The target is a nucleoside 2-deoxyribosyltransferase from Burkholderiaceae: MKLYLAGPMTGLSKLNLRAFHEEAARLRAMGYEIANPVEFNVDRNAGWQACMRVDIPELVKCDGVRMLGDWESSPDATLERHIAMKLGMKVEYARQMMV

The starting nanobody is: EVQLVESGGGLVQPGGSLRLSCAASGRTDNVDFMAWFRQAPGQEREFVAGIFVSDGRTLYADSVRGRFTNSRDNSKNTLYLQMNSLRAEDTAVYYCAAFGEVYSSSRGYYTVKIYWGQGTLVTVSS

Backbone model:
Amino acid sequence: MKLYLAGPMTGLSKLNLRAFHEEAARLRAMGYEIANPVEFNVDRNAGWQACMRVDIPELVKCDGVRMLGDWESSPDATLERHIAMKLGMKVEYARQMMV
Amino acid sequence: EVQLVESGGGLVQPGGSLRLSCAASGRTDNVDFMAWFRQAPGQEREFVAGIFVSDGRTLYADSVRGRFTNSRDNSKNTLYLQMNSLRAEDTAVYYCAAFGEVYSSSRGYYTVKIYWGQGTLVTVSS
């Protein structure tokens, strides 16, 4: 099973890129194949559309998406979640809500 | 700017060992994570092993866990990959990568920057 990690990779303040690396390692140790976008060979300074043109093809190759804890703050991650839902992909969340 | 130079690749028989080195130079103060990736012909580049600069915690791909050891010498700014019990499927070009966070003045926000080495070839064959 292949999962795409979705979360903020840009922002007005310092990013939590460690969360991407740690979650990828955790899931890989459980036997998942992981598409981790912080590992993609793309110039993230080339612009939002150029980055999404790389990210979306990799997303749609996956069986599901794993949403990182602060995904709501990311327009990219929100879009990726929407695409996954419309394609019937599995959608998982790293952060569970208290109920 | 970060420059990475890999060395230590070569031809080795199955079951053998190699030690890869990655010398980092330049401005490394924004680098939080260093890693090895590999790419075999016709395959996507895949994560092998990584290490966090701040606390030395290591991460491994499942396919190499227990056989490869990632380590870093802070005083020499050098990342190492000790590869033991090598198999034919380990044949690939191995790349060193440094993961930084950079402020884009043209965009007005922080983003990821990956610095890549040129790669070193590892061939595992009888």

The site comprises a target loop from Met9 to Leu15, a helix bearing Arg18, His21 and Glu22, and a stretch from Val38 to Gly47. The nanobody's CDR2 lies against the helix, while CDR3 reaches all three parts. Numbering is sequential along each chain, not an antibody scheme. Every structure here, and every verdict on binding, is computed rather than measured. Each mutant is made from, and compared with, the best design so far, the baseline.

The first mutant has glutamine in place of Glu101, a CDR3 residue that rests against target Lys14 and Leu15 and hydrogen bonds to the Leu15 backbone. It is predicted to bind more tightly and becomes the baseline. Glutamine keeps the same contacts, and binder Val112 loses target Leu17, so the contacts do not explain the gain. A neutral amide may be cheaper to bury than a carboxylate.

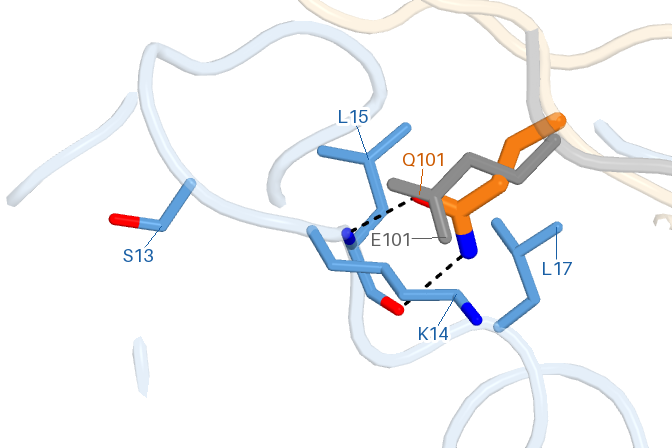
Glutamine in place of Glu101 near target Lys14 and Leu15, with the old side chain gray, the new orange and target residues blue. Only one of the repeated predictions is pictured each time, with dashes for its possible hydrogen bonds; the discussion ignores those that don't recur across predictions.

Next comes tyrosine in place of Asp32, which only grazes target Leu17 from CDR1. Predicted affinity is much lower. No reliable complex emerges, leaving the cause open.

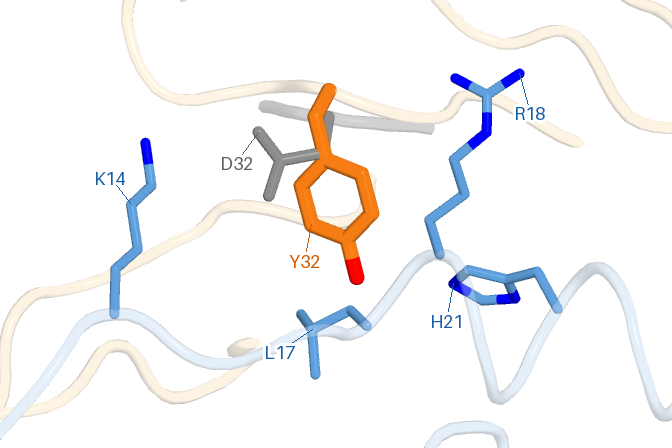
Tyrosine in place of Asp32, overlaid on the baseline pose near target Leu17 and His21.

Isoleucine in place of Val112 enlarges a CDR3 side chain touching target Met9 and Val38. Predicted binding is essentially unchanged, and valine stays. Isoleucine also reaches target Leu17, so this hydrophobic patch seems to accept an extra carbon without rewarding it.

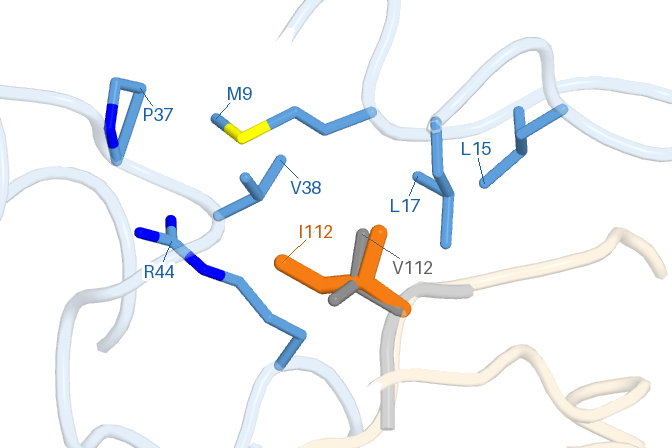
Isoleucine in place of Val112 among target Met9, Leu17 and Val38.

One mutant combines tyrosine in place of Phe33, tryptophan in place of Phe99, leucine in place of Val112 and alanine in place of Ile114. The phenylalanines meet target His21, Phe99 and Ile114 meet target Glu39, and Val112 meets target Met9 and Val38. The modelled interface deteriorates sharply. With no dependable pose, the blame cannot be divided.

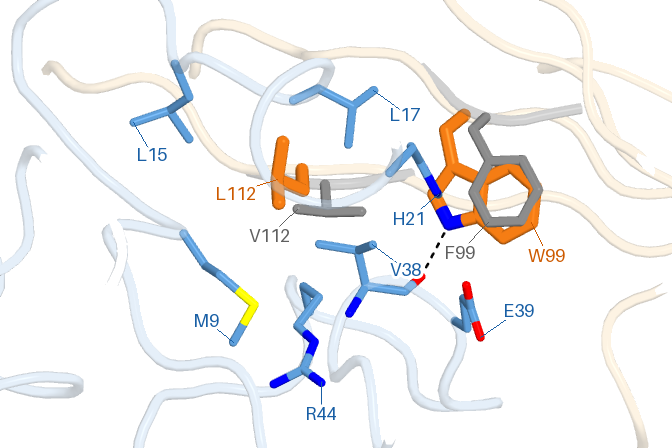
Leucine in place of Val112 and tryptophan in place of Phe99, near target Leu17, His21 and Glu39.

Isoleucine in place of Phe33, the neighbor of target His21, comes with asparagine in place of Tyr110, which lies along target Leu12, Ser13 and Lys14 and shares a backbone hydrogen bond with Gly11. The pair is expected to hurt badly. The model cannot place this binder convincingly, perhaps because two broad aromatic surfaces are gone.

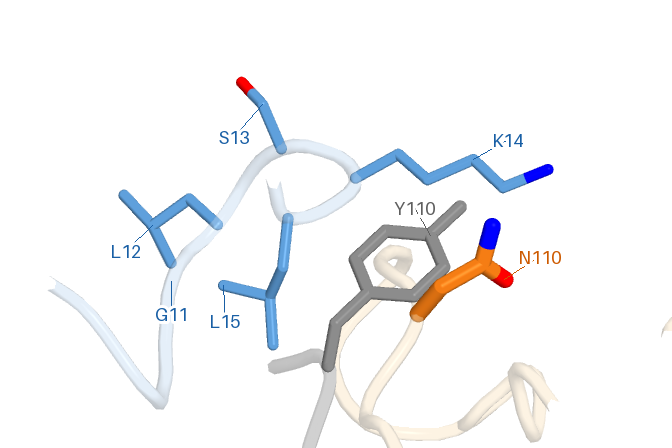
Asparagine in place of Tyr110, overlaid on the baseline pose beside target Gly11 to Leu15.

Glutamate returns in place of Gln101, beside target Lys14 and Leu15, with valine in place of Thr111, which brushes target Met9, Thr10, Leu15, Arg44 and Asn45. This mutant is predicted to bind far more weakly and has no trustworthy pose. It undoes the earlier gain, but losing the threonine hydroxyl could also matter.

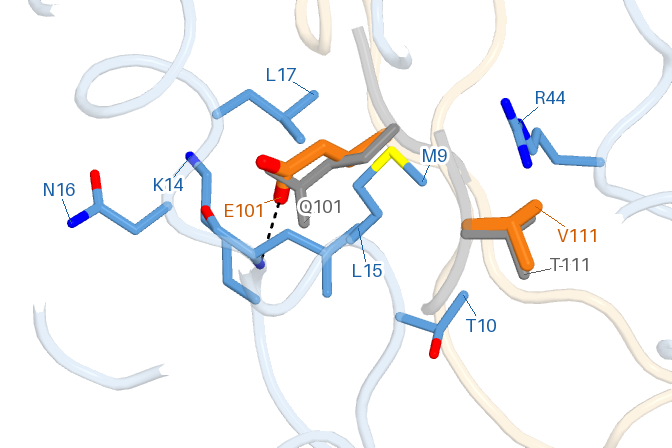
Glutamate in place of Gln101 and valine in place of Thr111, near target Met9, Lys14 and Leu15.

Isoleucine in place of Phe52 alters the CDR2 residue that covers target Arg18, His21 and Glu22. The swap is predicted to weaken binding greatly, and the pose becomes uncertain. A flat ring probably spans these helix side chains in a way a branched aliphatic group cannot.

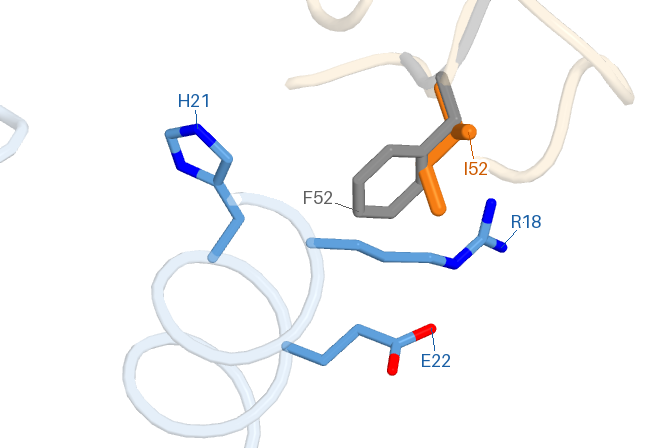
Isoleucine in place of Phe52, overlaid on the baseline pose by target Arg18, His21 and Glu22.

Another mutant has lysine in place of Arg57, arginine in place of Ser106, leucine in place of Arg107 and arginine in place of Tyr109. Arg57 forms a salt bridge with target Glu22, close to the like-charged Arg18. Ser106 has no steady partner, Arg107 skims target Asn45 to Gly47, and Tyr109 touches target Thr10.

Predicted affinity is higher, and all four carry forward. Lys57 keeps the salt bridge, Arg106 hydrogen bonds to the target's Asn45 backbone, and Leu107 leans on that residue. Arg109 hydrogen bonds to target Thr10 and extends over Gly11 and Leu12. Binder Ser54 and Ser104 gain hydrogen bonds to target Arg18 and Asn45, respectively. A fuller CDR3 grip is a plausible reason, though no swap is isolated.

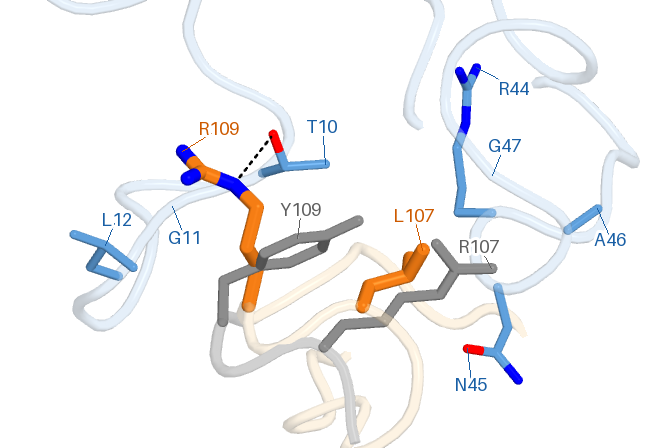
Arginine in place of Tyr109 and leucine in place of Arg107, near target Thr10 and Asn45.

Glutamate in place of Phe52, over the target helix, accompanies glutamine in place of Val112, now against target Met9, Leu17 and Val38. The modelled interface deteriorates severely, with no credible pose. Both swaps put polar groups where nonpolar ones packed, and the glutamate could repel target Glu22.

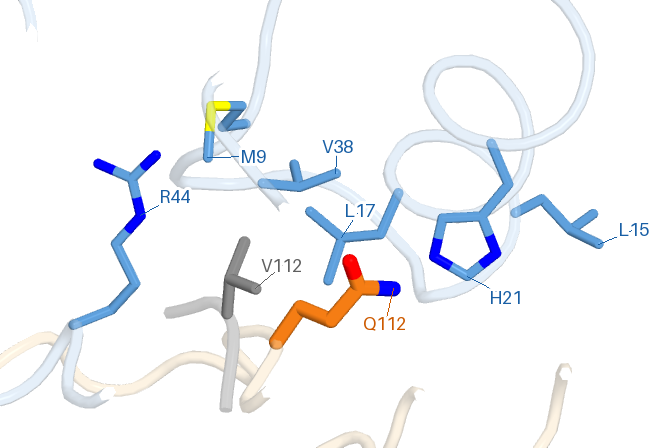
Glutamine in place of Val112 near target Met9, Leu17 and Val38.

Two reversions follow: glutamate in place of Gln101, at target Lys14 and Leu15, and arginine in place of Leu107, at target Asn45. Predicted affinity is far lower. Glu101 keeps its contacts, and Arg107 touches target Gly47 and hydrogen bonds to the Arg44 backbone. However, binder Arg106 loses its hydrogen bond and Tyr110 leaves target Lys14, suggesting that CDR3 sits less well.

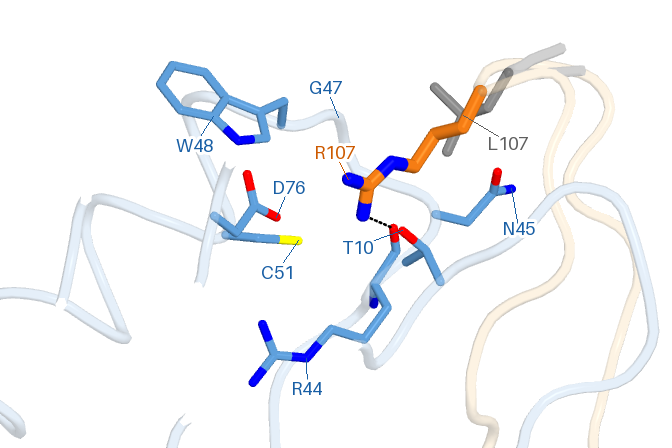
Arginine in place of Leu107 near target Arg44, Asn45 and Gly47.

The next mutant carries tyrosine in place of Phe33, lysine in place of Asp55, glycine in place of Ser104 and glutamine in place of Tyr110. The old residues respectively touch target His21, form a salt bridge with Arg18, hydrogen bond to Asn45 and line the Gly11 loop. It is predicted to bind much more weakly and finds no convincing pose. Reversing the charge opposite target Arg18 is one of several suspects.

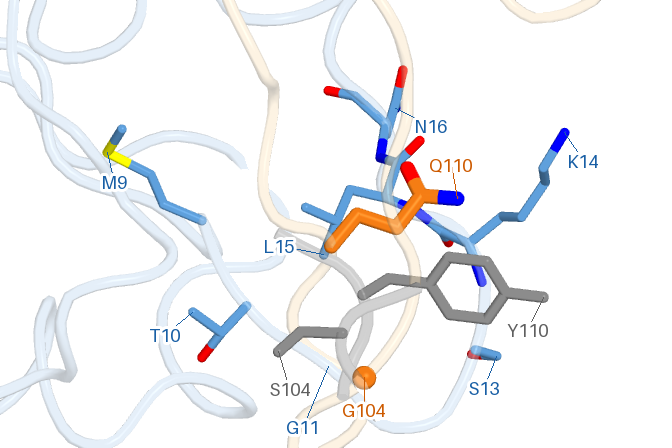
Glutamine in place of Tyr110 and glycine in place of Ser104, overlaid on the baseline pose near target Met9 to Gly11 and Ser13 to Asn16.

Tyrosine in place of Asp32, still at the fringe of target Leu17, is now tried on the current baseline. It is expected to hurt considerably. The tyrosine meets Leu17 and hydrogen bonds to target His21, but binder Gln101 loses target Lys14 and its bond to Leu15, and Ser54 loses target Arg18. The new contacts apparently cost more than they bring.

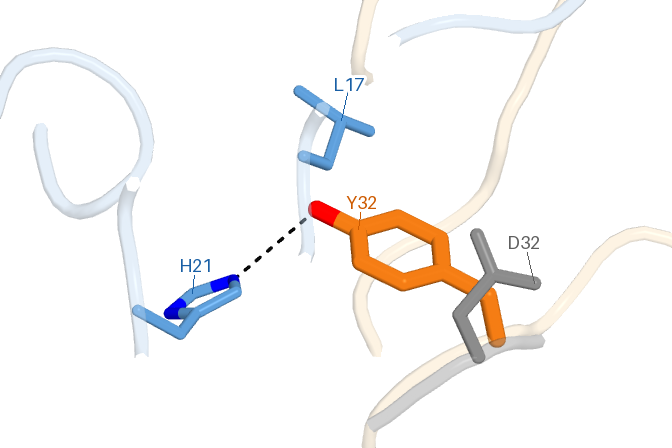
Tyrosine in place of Asp32 beside target Leu17 and His21.

Valine in place of Tyr110 shortens the side chain lying along target Leu12 to Lys14. This is predicted to weaken binding markedly. The backbone bond to target Gly11 survives and valine touches Ser13 and Leu15, but Leu12 and Lys14 are let go, as is binder Ser54's bond to target Arg18. Valine seems too small to cover the loop.

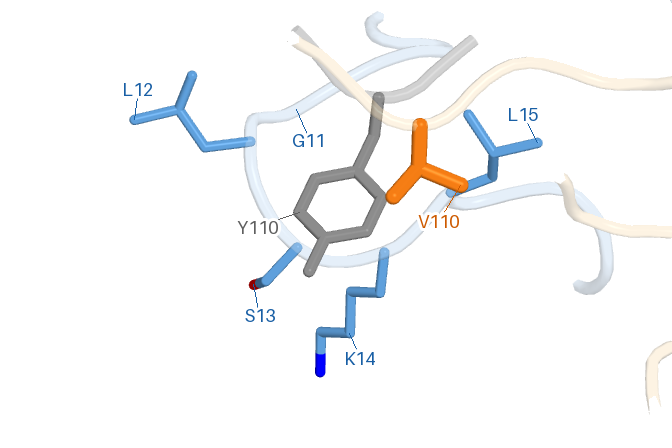
Valine in place of Tyr110 beside target Gly11 to Leu15.

Asparagine in place of Tyr110 then tests a polar group alone against that loop. Predicted affinity is again much lower. Asparagine touches only target Leu15, without the Gly11 bond, and binder Ser54, Arg106 and Leu107 lose contacts too. The ring may therefore steady the wider interface.

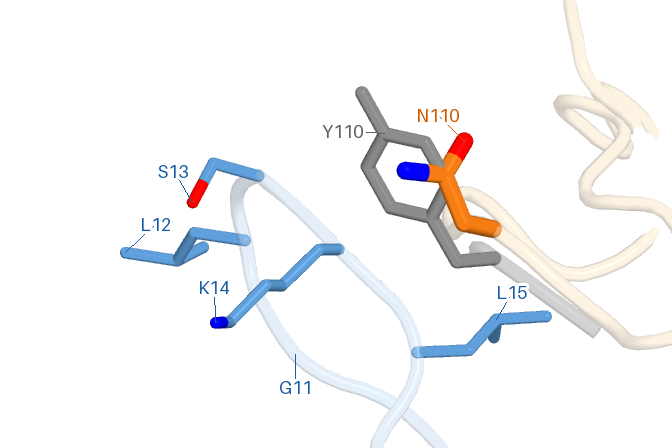
Asparagine in place of Tyr110 beside target Gly11 to Leu15.

Isoleucine in place of Phe33, arginine in place of Asp55, lysine in place of Leu59 and isoleucine in place of Tyr110 arrive together. Phe33 and Leu59 contact target His21, Leu59 also meets Ala25, Asp55 pairs with Arg18, and Tyr110 follows the Gly11 loop. The modelled interface deteriorates drastically, leaving no reliable pose. Lost rings and positive charge near target Arg18 could each contribute.

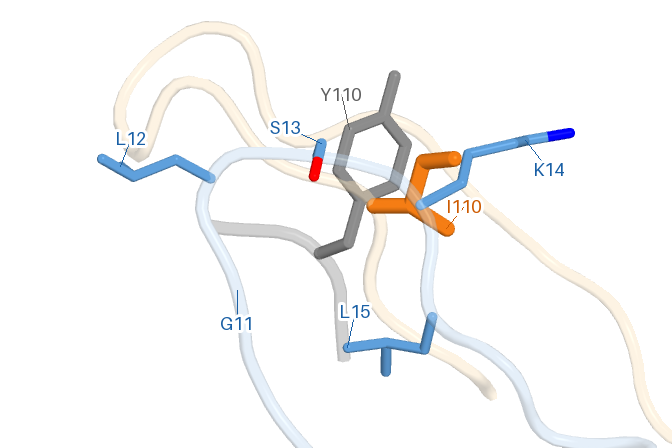
Isoleucine in place of Tyr110, overlaid on the baseline pose beside target Gly11 to Leu15.

Leucine in place of Phe99, against target His21 and Glu39, joins isoleucine in place of Val112, against target Met9, Leu17 and Val38. Predicted affinity holds about level, and the baseline stays. Both keep their partners, and binder Trp116 adds packing against target Asn41. Hydrophobic bulk may suffice at position 99.

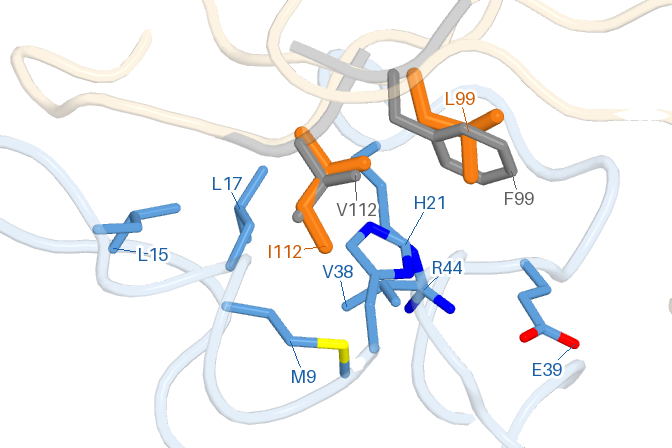
Isoleucine in place of Val112 and leucine in place of Phe99, near target Leu17, His21 and Glu39.

Tyrosine in place of Asp32, at the edge of target Leu17, is paired with leucine in place of Ile114, against target Glu39. This mutant is predicted to bind more tightly and becomes the baseline. Tyr32 lies against target Leu17 and His21, hydrogen bonding to the latter, while Leu114 keeps Glu39. Binder Gln101 retains its contacts and adds target Leu17, though Ser54 loses target Arg18 and Val112 loses target Met9. Since the tyrosine alone hurt, leucine may let it settle in, but leucine is never tested alone.

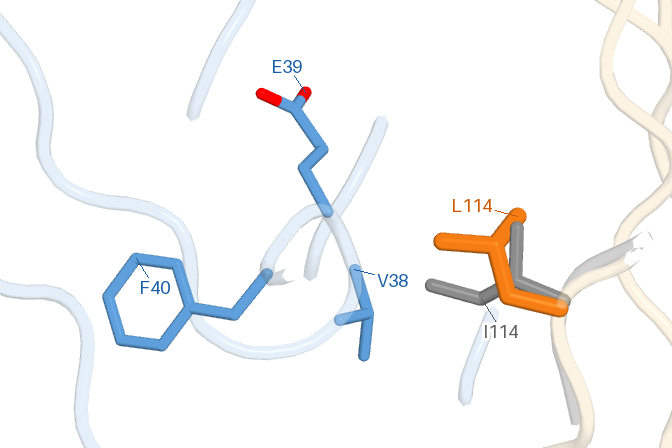
Leucine in place of Ile114 near target Val38, Glu39 and Phe40.

Aspartate in place of Tyr32 comes with glutamate in place of both Gln101 and Leu107, and tyrosine in place of Leu114. The old residues respectively touch target Leu17 and His21; Lys14, Leu15 and Leu17; Asn45; and Glu39. The set is predicted to weaken binding greatly, and no dependable pose remains. Three added carboxylates may be costly to bury, although the bulkier tyrosine could share the blame.

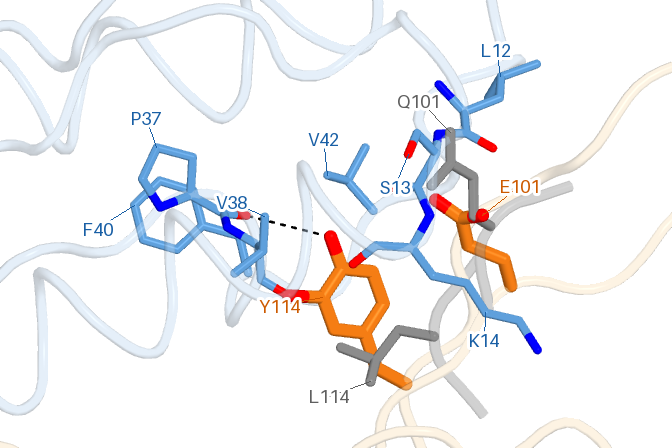
Tyrosine in place of Leu114 and glutamate in place of Gln101, near target Lys14, Val38 and Phe40.

The best design overall carries Tyr32, Lys57, Gln101, Arg106, Leu107, Arg109 and Leu114. It has a confidently modelled interface and is predicted to bind far more tightly than the start: EVQLVESGGGLVQPGGSLRLSCAASGRTDNVYFMAWFRQAPGQEREFVAGIFVSDGKTLYADSVRGRFTNSRDNSKNTLYLQMNSLRAEDTAVYYCAAFGQVYSSRLGRYTVKLYWGQGTLVTVSS

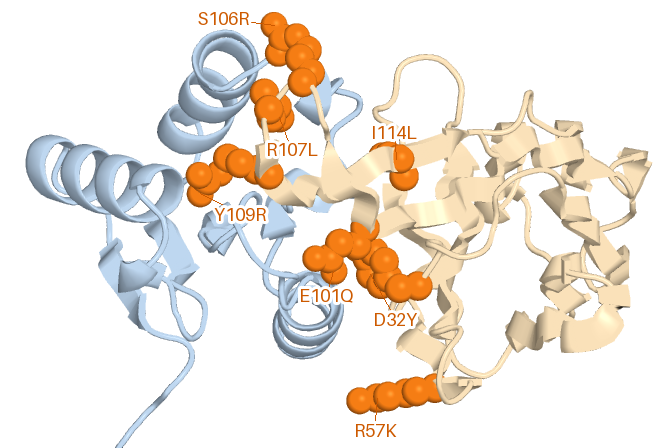
The whole final complex, target pale blue and binder pale orange, with side chains that differ from the start as orange spheres.

The predictions favor two aromatic anchors on the binder: Phe52 across the target's Arg18, His21 and Glu22, and Tyr110 along its Gly11 loop. They prefer neutral glutamine at binder position 101, and accept valine or isoleucine at 112 and phenylalanine or leucine at 99. Arg106, Leu107 and Arg109 are supported only as a set with Lys57, and Tyr32 only alongside Leu114.

On less direct evidence, they favor keeping Phe33 against target His21, an acid at binder position 55 opposite target Arg18, and a base at 57 opposite target Glu22. They argue against shrinking either anchor, restoring glutamate at 101, or adding a bulky side chain whose new contacts displace existing ones.